The target is a carboxymuconolactone decarboxylase family protein from Clostridia.

Target sequence: MEELQNTTPSEKFEAVIKEYLQQGKEKLEKDLAGTREAIKLIAKDKTKNFMRTMDMGLSEEERNCLSALIITSMYQSFCYGYGIGKIEGDTKQKVCL

Starting binder sequence: GRLVRRLERKFEEAKKEDNSALIQVTIEIAEAPLRVRIGPERAKGPAREVRRALEERGKFYSAEVLTLLAKFLLLRLKGAEAEAAAAQ

Predicted starting complex, target first:
Amino acid sequence: MEELQNTTPSEKFEAVIKEYLQQGKEKLEKDLAGTREAIKLIAKDKTKNFMRTMDMGLSEEERNCLSALIITSMYQSFCYGYGIGKIEGDTKQKVCL
Amino acid sequence: GRLVRRLERKFEEAKKEDNSALIQVTIEIAEAPLRVRIGPERAKGPAREVRRALEERGKFYSAEVLTLLAKFLLLRLKGAEAEAAAAQ
Repeated sequence: MEELQNTTPSEKFEAVIKEYLQQGKEKLEKDLAGTREAIKLIAKDKTKNFMRTMDMGLSEEERNCLSALIITSMYQSFCYGYGIGKIEGDTKQKVCL
Repeated sequence: GRLVRRLERKFEEAKKEDNSALIQVTIEIAEAPLRVRIGPERAKGPAREVRRALEERGKFYSAEVLTLLAKFLLLRLKGAEAEAAAAQ
């Protein structure tokens, strides 16, 4: 997939990965409730650890926003892993980025 | 204060546009606490590094992630302005 015609690999990768990222999002929302809940629990724990480690005082609004940021970032990371795995499975080629 | 309101307005406009606009406003919001914390001269180097990193890698973040990052940074900037007792 990175080697799509070897002309504009970044643009071609972005187009293909964008489609698979959407499919990963749908998979996570529809079929992987346990994974979603695990991600939420991890994000809550990491938010608490961040506050203790950094000796940070965060307001409730700041804590909620940070937790949401971590959750959403982990969802996107999951979707990238899903997308890369799907590309490799569909093409039988390794993605090297 | 006036800086926070200006950046909030830019953020709301960027959300209507595209990820490139969101990346640029996020960079502006990320740079502001640096200048508040260590002064404008000392902040130049770190600010350049933040801009470079986000310009190179921001395209891989979803609009949702960029929105939350910018929102969190705006909340932190509000706190820094209040702490500095800067003009409201």

Every structure and every effect on binding described here comes from computation, and none has been measured.

We begin with E64D+L68V, both in the binder's fourth helix. Glu64 rests against the target's Thr72, and Leu68 against its Ala68, Leu69 and Thr72. Predicted affinity is lower, and the variant has no reliable placement on the target. Both side chains become shorter, so they may no longer reach the target helix.

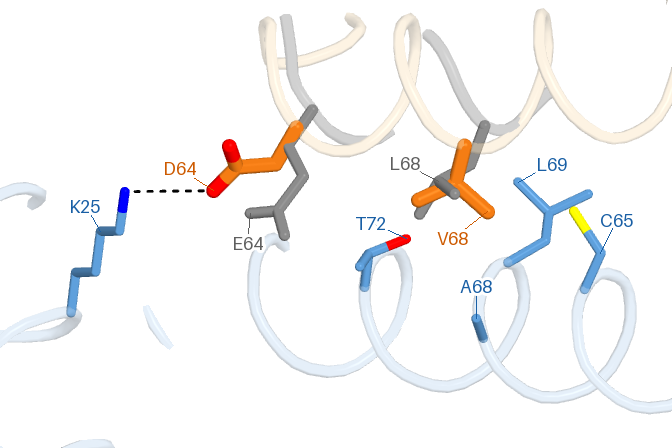
L68V and E64D near target Ala68, Leu69 and Thr72, with old side chains in gray, new ones in orange and target residues in blue. The close-ups each come from a single predicted structure, whose polar contacts are dashed; the text goes by what most predictions agree on, which may be fewer bonds.

E64D+F72V pairs the same mutation at 64 with one at binder Phe72, whose ring lies against target Glu62 and Leu66. This is strongly disfavored by the calculation, and again the pose is uncertain. Valine probably cannot fill the space of an aromatic ring, although the aspartate may share the blame.

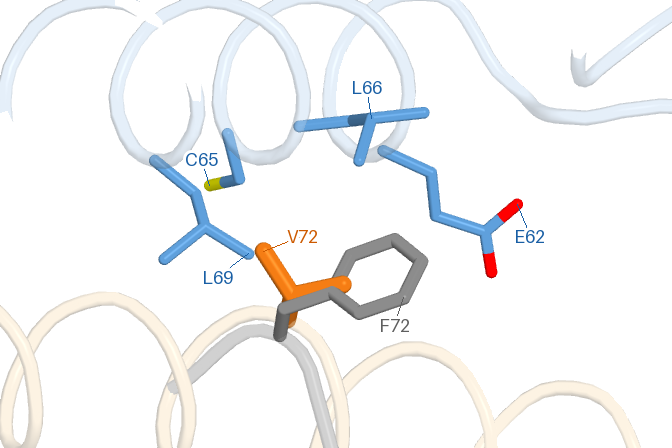
F72V beside target Glu62, Cys65, Leu66 and Leu69.

Next comes S62H+V65S+L75K. The backbone of binder Ser62, in the loop before helix 4, hydrogen-bonds to target Gln76. Val65 contacts the target's Thr72 and Gln76, and Leu75 its Glu61, Glu62 and Cys65. Predicted affinity decreases sharply, with no dependable pose. Lysine might seem suited to those glutamates, but making two nonpolar contact residues polar may cost more than a charge can repay.

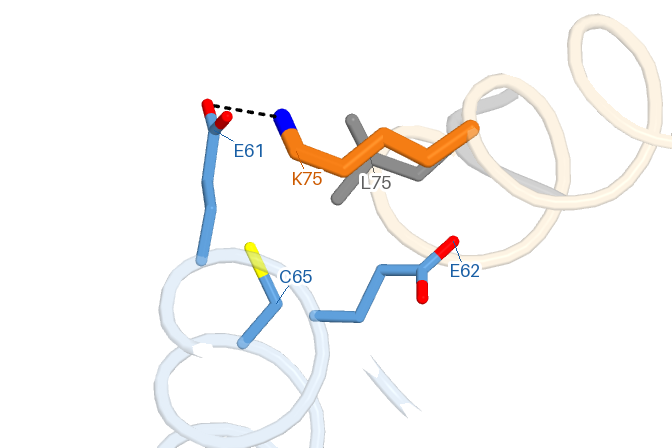
L75K beside target Glu61, Glu62 and Cys65.

In R9K+Y61L, Arg9 of the binder's first helix has no lasting target contact, and the loop residue Tyr61 only grazes target Gln76. Predicted affinity is higher, and this variant becomes the parent sequence. Neither new residue adds a contact, but binder Glu64 now forms a salt bridge with target Lys25. The benefit may be indirect, perhaps through a small adjustment of the loop.

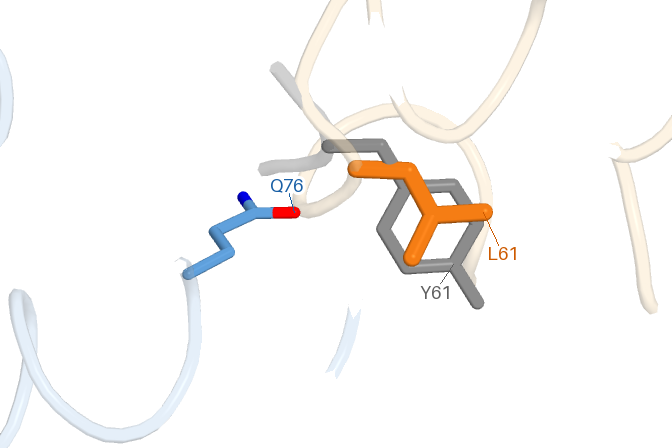
Y61L next to target Gln76.

E64S+F72Y changes that bridging glutamate along with binder Phe72, which in this parent touches target Glu62, Cys65 and Leu66. The calculation disfavors the pair. Ser64 loses the salt bridge and just brushes target Thr72, while Tyr72 keeps only target Leu66. Either the lost charge or an awkwardly placed hydroxyl could account for the result.

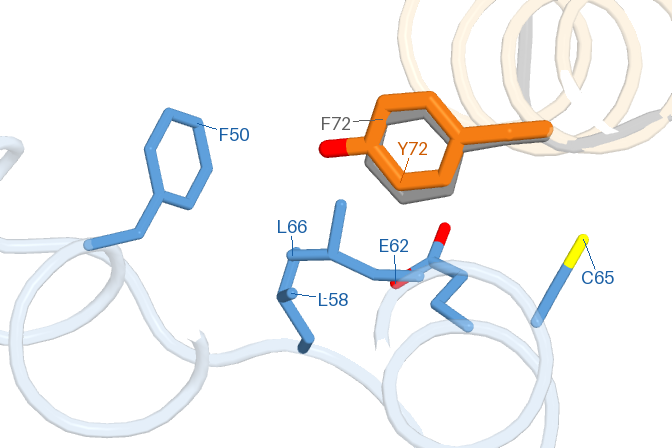
F72Y among target Phe50, Leu58, Glu62, Cys65 and Leu66.

Now consider V36R+A43G+R48K+V65Q. The first three positions, in binder helices 2 and 3, make no stable contact, whereas Val65 sits against target Thr72 and Ser73. Predicted affinity is essentially unchanged, and we keep the parent. Gln65 lies against the target's Leu69 and Thr72 and hydrogen-bonds to its Ser73 and Gln76. Binder Glu64 moves onto target Thr72, but its salt bridge disappears, as do the Ser62 backbone bond and Leu68's contact with that threonine. Gains and losses seem to cancel.

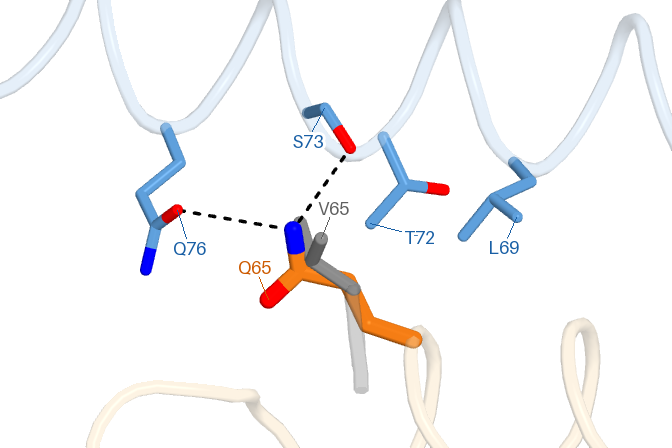
V65Q with target Leu69, Thr72, Ser73 and Gln76.

L61K+L69K places lysines at binder Leu61, which scarcely reaches target Gln76, and binder Leu69, which meets the target's own Leu69. Predicted affinity is much lower, and no convincing complex emerges. Putting a charge into a leucine-to-leucine contact is the likelier problem, since a buried charge gives up its surrounding water.

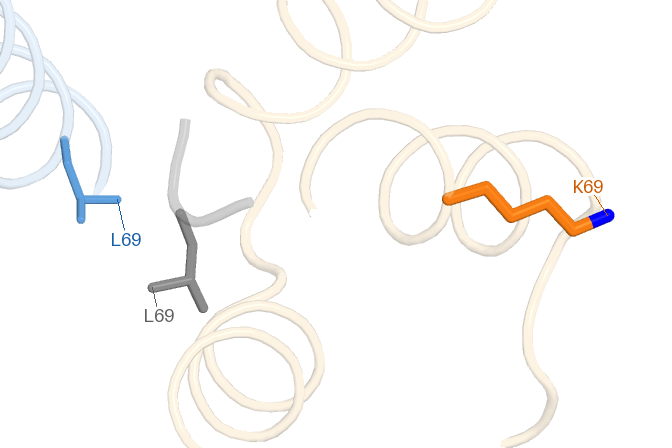
L69K near target Leu69, with the variant superimposed on the parent's pose.

With E64D+L68M+L69I, we change the binder's salt bridge to target Lys25 and both leucines facing target Leu69. There is a large decrease in predicted affinity. Met68 and Ile69 keep the leucines' partners, but Asp64 hardly reaches target Lys25 or Thr72, and binder Lys71 leaves target Cys65. The shorter acid may be responsible, or the new nonpolar shapes may fit less snugly despite having the same neighbors.

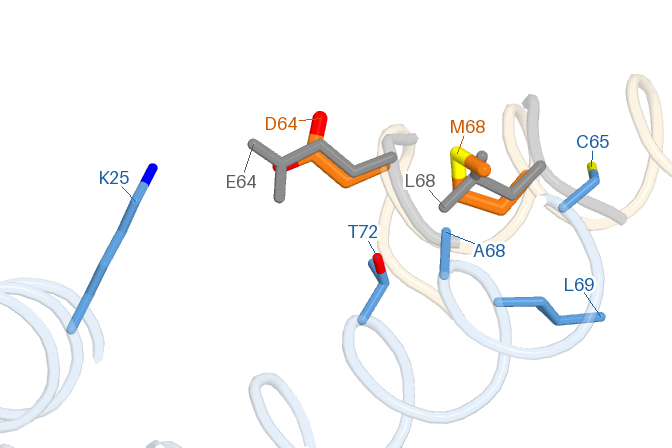
L68M and E64D with target Lys25, Ala68, Leu69 and Thr72.

L61Q+E64D+L75I alters the binder's peripheral loop leucine, its bridge to target Lys25, and the leucine covering target Glu61, Glu62 and Cys65. The variant is heavily disfavored by the calculation and lacks a trustworthy pose. Isoleucine branches closer to the backbone than leucine and may fit poorly here. However, every variant with Asp64 has lost ground, so we cannot single out position 75.

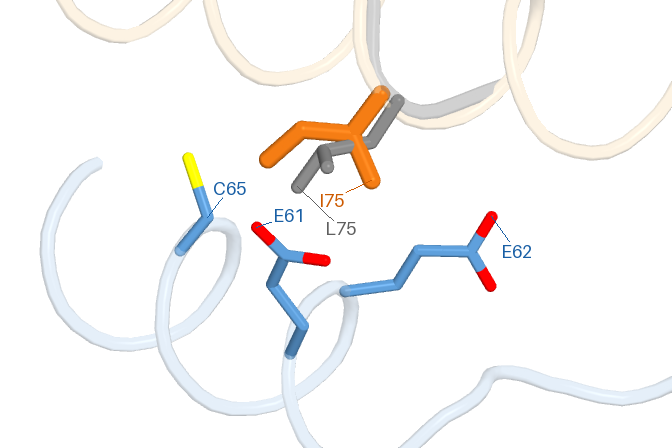
L75I facing target Glu61, Glu62 and Cys65.

Take L34I+R76W+G79K. Binder Leu34 in helix 2 and Gly79 in helix 4 have no persistent partners, while Arg76 contacts target Leu58 and forms a salt bridge with target Glu62. Predicted affinity increases, and all three mutations enter the parent sequence.

Trp76 now lies on the target's Phe50, Met54 and Met56, a nonpolar patch well suited to a broad ring. Lys79 runs along target Met56, hydrogen-bonds to the backbone of Gly57 and takes over the bridge to Glu62. Ile34 touches no target residue consistently. Elsewhere, binder Glu64 trades target Lys25 for Thr72, Lys71 leaves target Cys65, and Phe72 leaves target Glu62. The likely advantage is that the binder covers a hydrophobic patch while still pairing the acid beside it.

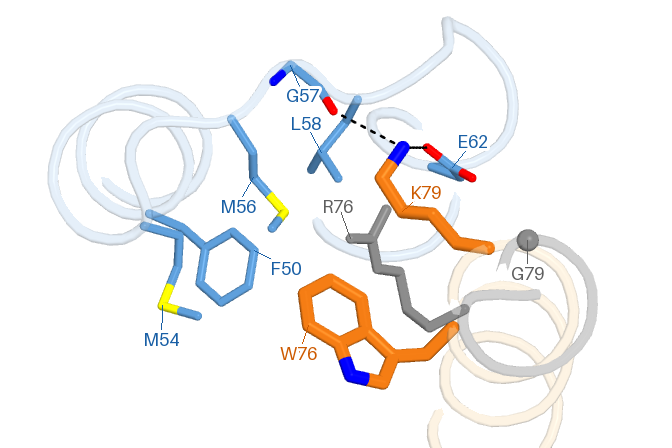
R76W and G79K with target Phe50, Met54, Met56, Gly57, Leu58 and Glu62.

V50A+F60W lies in binder helix 3, where Val50 makes no regular target contact and Phe60 hydrogen-bonds through its backbone to target Gln76. Predicted affinity stays about level, so neither mutation is kept. Trp60 preserves the backbone bond without gaining any packing, and binder Glu64 slips off target Thr72. In this variant the larger ring appears to add little.

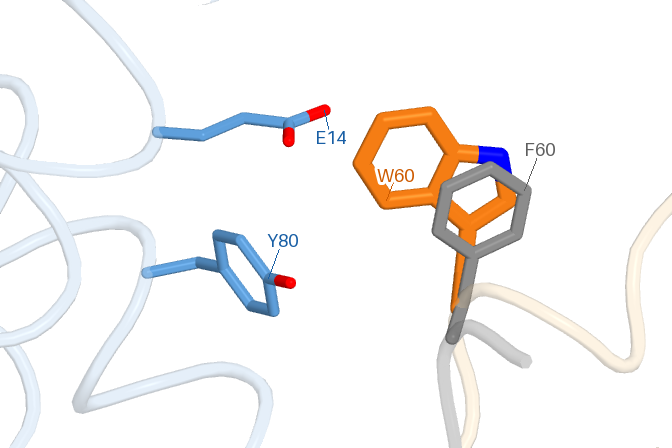
F60W near target Glu14 and Tyr80.

V65Y+T67E+K79R returns us to helix 4. Binder Val65 touches target Thr72 and Gln76, Thr67 has no settled partner, and Lys79 engages target Met56, Gly57 and Glu62. Predicted affinity falls steeply, and the binder's position becomes uncertain. Tyrosine may be too bulky at 65, or arginine may not reproduce lysine's geometry, but without a pose these remain guesses.

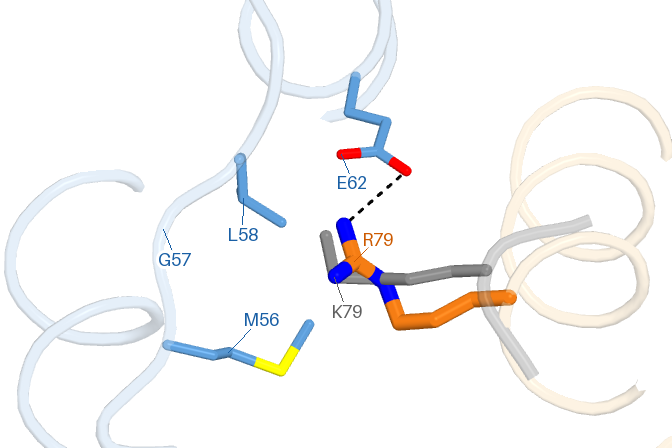
K79R with target Met56, Gly57, Leu58 and Glu62.

P33L+R42A+R48K+F60W combines three positions in binder helices 2 and 3 that lack steady target contacts with Phe60 and its backbone bond to target Gln76. The calculation favors this variant, which becomes the parent sequence. This time Trp60 keeps the bond and also settles against target Ser10, Phe13 and Tyr80, and binder Lys71 regains target Cys65. The aromatic packing is a plausible source of the gain. Since F60W brought no benefit alongside V50A, its companions may matter, perhaps by changing how the binder presents the ring.

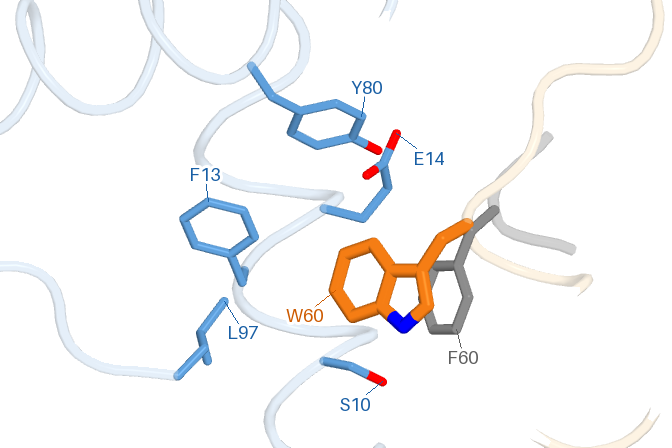
F60W among target Ser10, Phe13, Glu14, Tyr80 and Leu97.

In R37M+S62L+K71L+W76V, binder Arg37 in helix 2 skims target Met54, Ser62 bonds to target Gln76, Lys71 touches target Cys65, and Trp76 covers target Phe50, Met54 and Met56. Predicted affinity is far lower, and the pose shifts. Leu62 and Leu71 retain their partners, with Leu62 adding some packing, and Met37 skims target Met56. But Val76 reaches only Met56, and binder Lys79 loses its bond to target Gly57. Uncovering the hydrophobic patch probably contributes heavily.

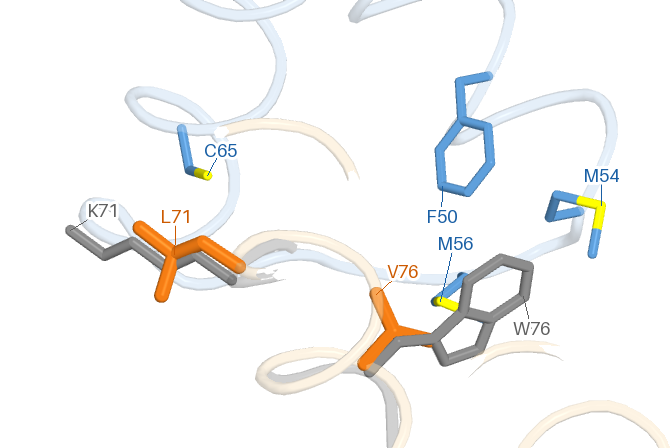
W76V and K71L with target Phe50, Met54, Met56 and Cys65.

V65Y+W76R enlarges the binder valine on target Thr72 and restores the original arginine in place of the tryptophan on that patch. A large drop in predicted affinity follows. Tyr65 contacts target Leu69, Thr72 and Ser73, and Arg76 returns to target Leu58 and Glu62. Meanwhile binder Phe72 loses a contact with target Phe50, Leu75 with target Cys65, and Lys79 with target Met56. The recovered salt bridge seems a poor substitute for this packing, though the tyrosine may also hurt.

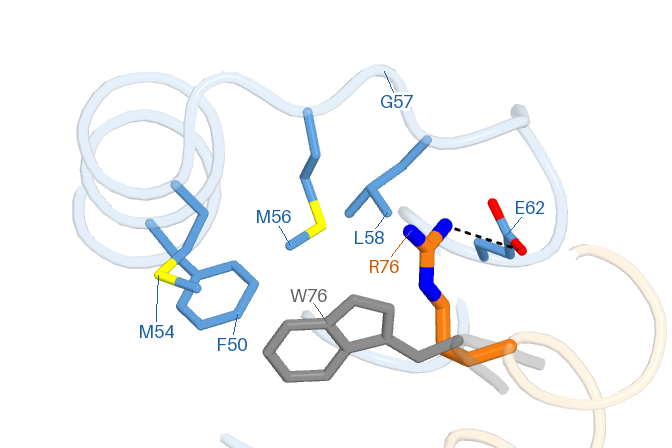
W76R with target Phe50, Met54, Met56, Leu58 and Glu62.

W60F+T67I+K71V+W76R replaces both binder tryptophans, one on target Ser10, Phe13 and Tyr80 and the other on the Phe50 patch. It also changes the noncontacting Thr67, and Lys71 on target Cys65. The calculation strongly disfavors the combination. Val71 still touches Cys65 and Ile67 stays unengaged, but Phe60 retains only its backbone bond and Arg76 turns to target Leu58 and Glu62. Binder Phe72 leaves target Phe50, and Lys79 loses both target Met56 and its salt bridge, possibly because the arginine competes for Glu62.

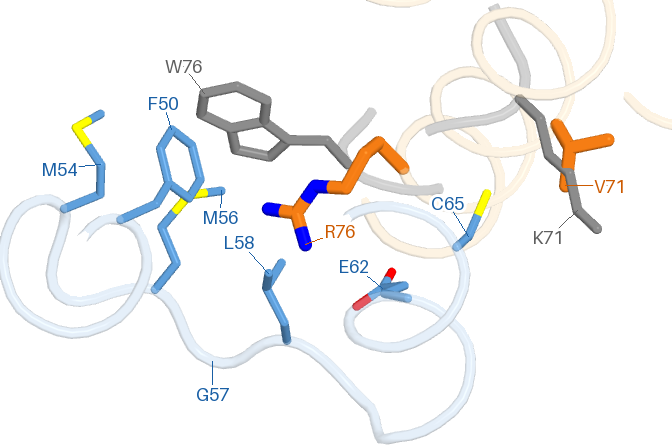
W76R and K71V with target Phe50, Met54, Met56, Leu58, Glu62 and Cys65.

G45E+W60F+L61W+A82E changes binder Trp60, with its aromatic contacts, and Leu61, at the fringe of target Gln76. Gly45 in helix 3 and Ala82 in helix 4 have no consistent partners. Predicted affinity decreases. Phe60 keeps the backbone bond but gives up target Ser10, Phe13 and Tyr80, and Trp61 still only brushes Gln76. That lost packing is the most visible explanation, and a tryptophan one position along does not replace it.

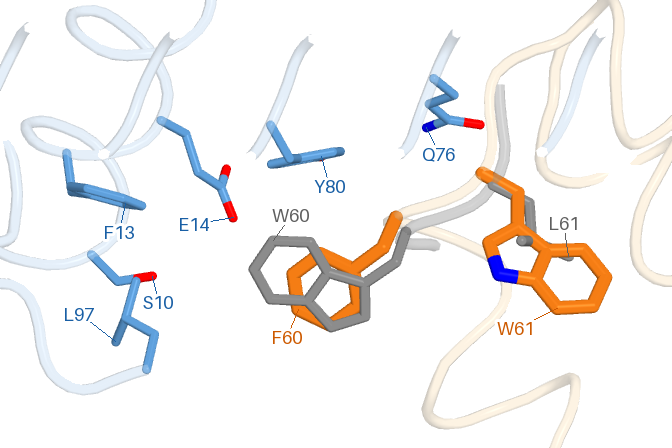
W60F and L61W near target Ser10, Phe13, Gln76 and Tyr80.

L61T+F72V+W76M+K79N changes the same loop leucine and three residues of helix 4. Binder Phe72 contacts target Phe50, Cys65 and Leu66, Trp76 covers the adjoining patch, and Lys79 links target Met56, Gly57 and Glu62. Predicted affinity is much lower, with no credible docking. Removing both rings and the charge presumably dismantles this end of the interface.

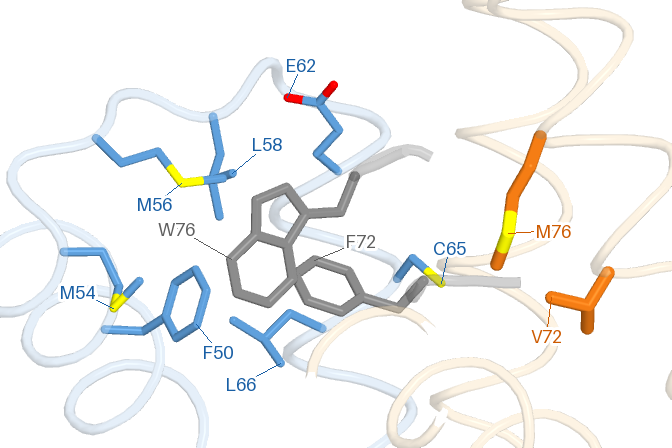
F72V and W76M near target Phe50, Met54, Met56, Cys65 and Leu66, overlaid on the parent's pose.

W60F+W76R reverts only the two binder tryptophans, which rest on the target's Phe13 and Phe50 patches respectively. Predicted affinity decreases greatly. Phe60 is left with its backbone bond, Arg76 goes back to target Leu58 and Glu62, and binder Phe72 and Lys79 lose target Phe50 and Met56, respectively. So the tryptophans matter as a pair in this background, although the variant does not separate their shares.

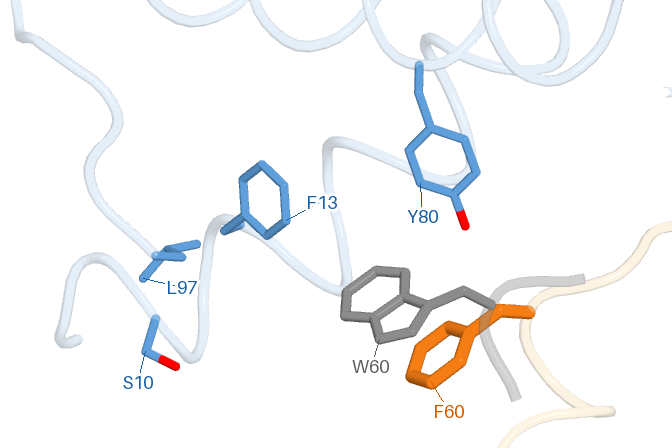
W60F beside target Ser10, Phe13, Tyr80 and Leu97.

The best design overall therefore carries R9K+P33L+L34I+R42A+R48K+F60W+Y61L+R76W+G79K. Its predicted affinity is far higher than that of the starting binder, and its interface is modelled with confidence.

Final binder sequence: GRLVRRLEKKFEEAKKEDNSALIQVTIEIAEALIRVRIGPEAAKGPAKEVRRALEERGKWLSAEVLTLLAKFLLLWLKKAEAEAAAAQ

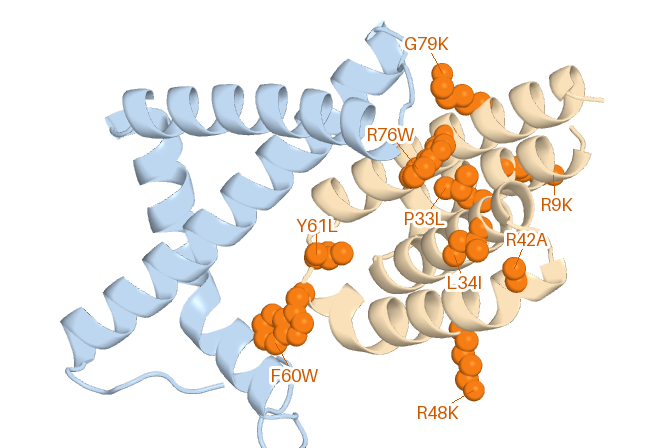
The final complex, with the target in pale blue, the binder in pale orange and side chains that differ from the start as orange spheres.

What does this target want from a binder? The predictions favor a largely nonpolar helix face with a big aromatic residue toward each end of the interface. At one end, binder Trp60 packs against target Ser10, Phe13 and Tyr80, while the backbones of residues 60 and 62 hydrogen-bond to target Gln76. At the other, binder Trp76 covers target Phe50, Met54 and Met56, with Phe72 alongside on target Phe50, Cys65 and Leu66. Binder Lys79 supplies a long, positive side chain that reaches the target's Gly57 backbone and Glu62.

In between, the calculation favors keeping binder Leu68, Leu69 and Leu75 against the target helix running from Glu61 to Thr72. Binder Val65 rests on target Thr72, with glutamine apparently tolerated in its place, and Lys71 touches target Cys65.

The predictions argue against small side chains at binder position 72, valine or arginine in place of Trp76, tyrosine at 65, lysine at 69 or 75, and shortening Glu64. Each was tried only alongside other mutations, so the overall pattern is firmer than the verdict on any one residue.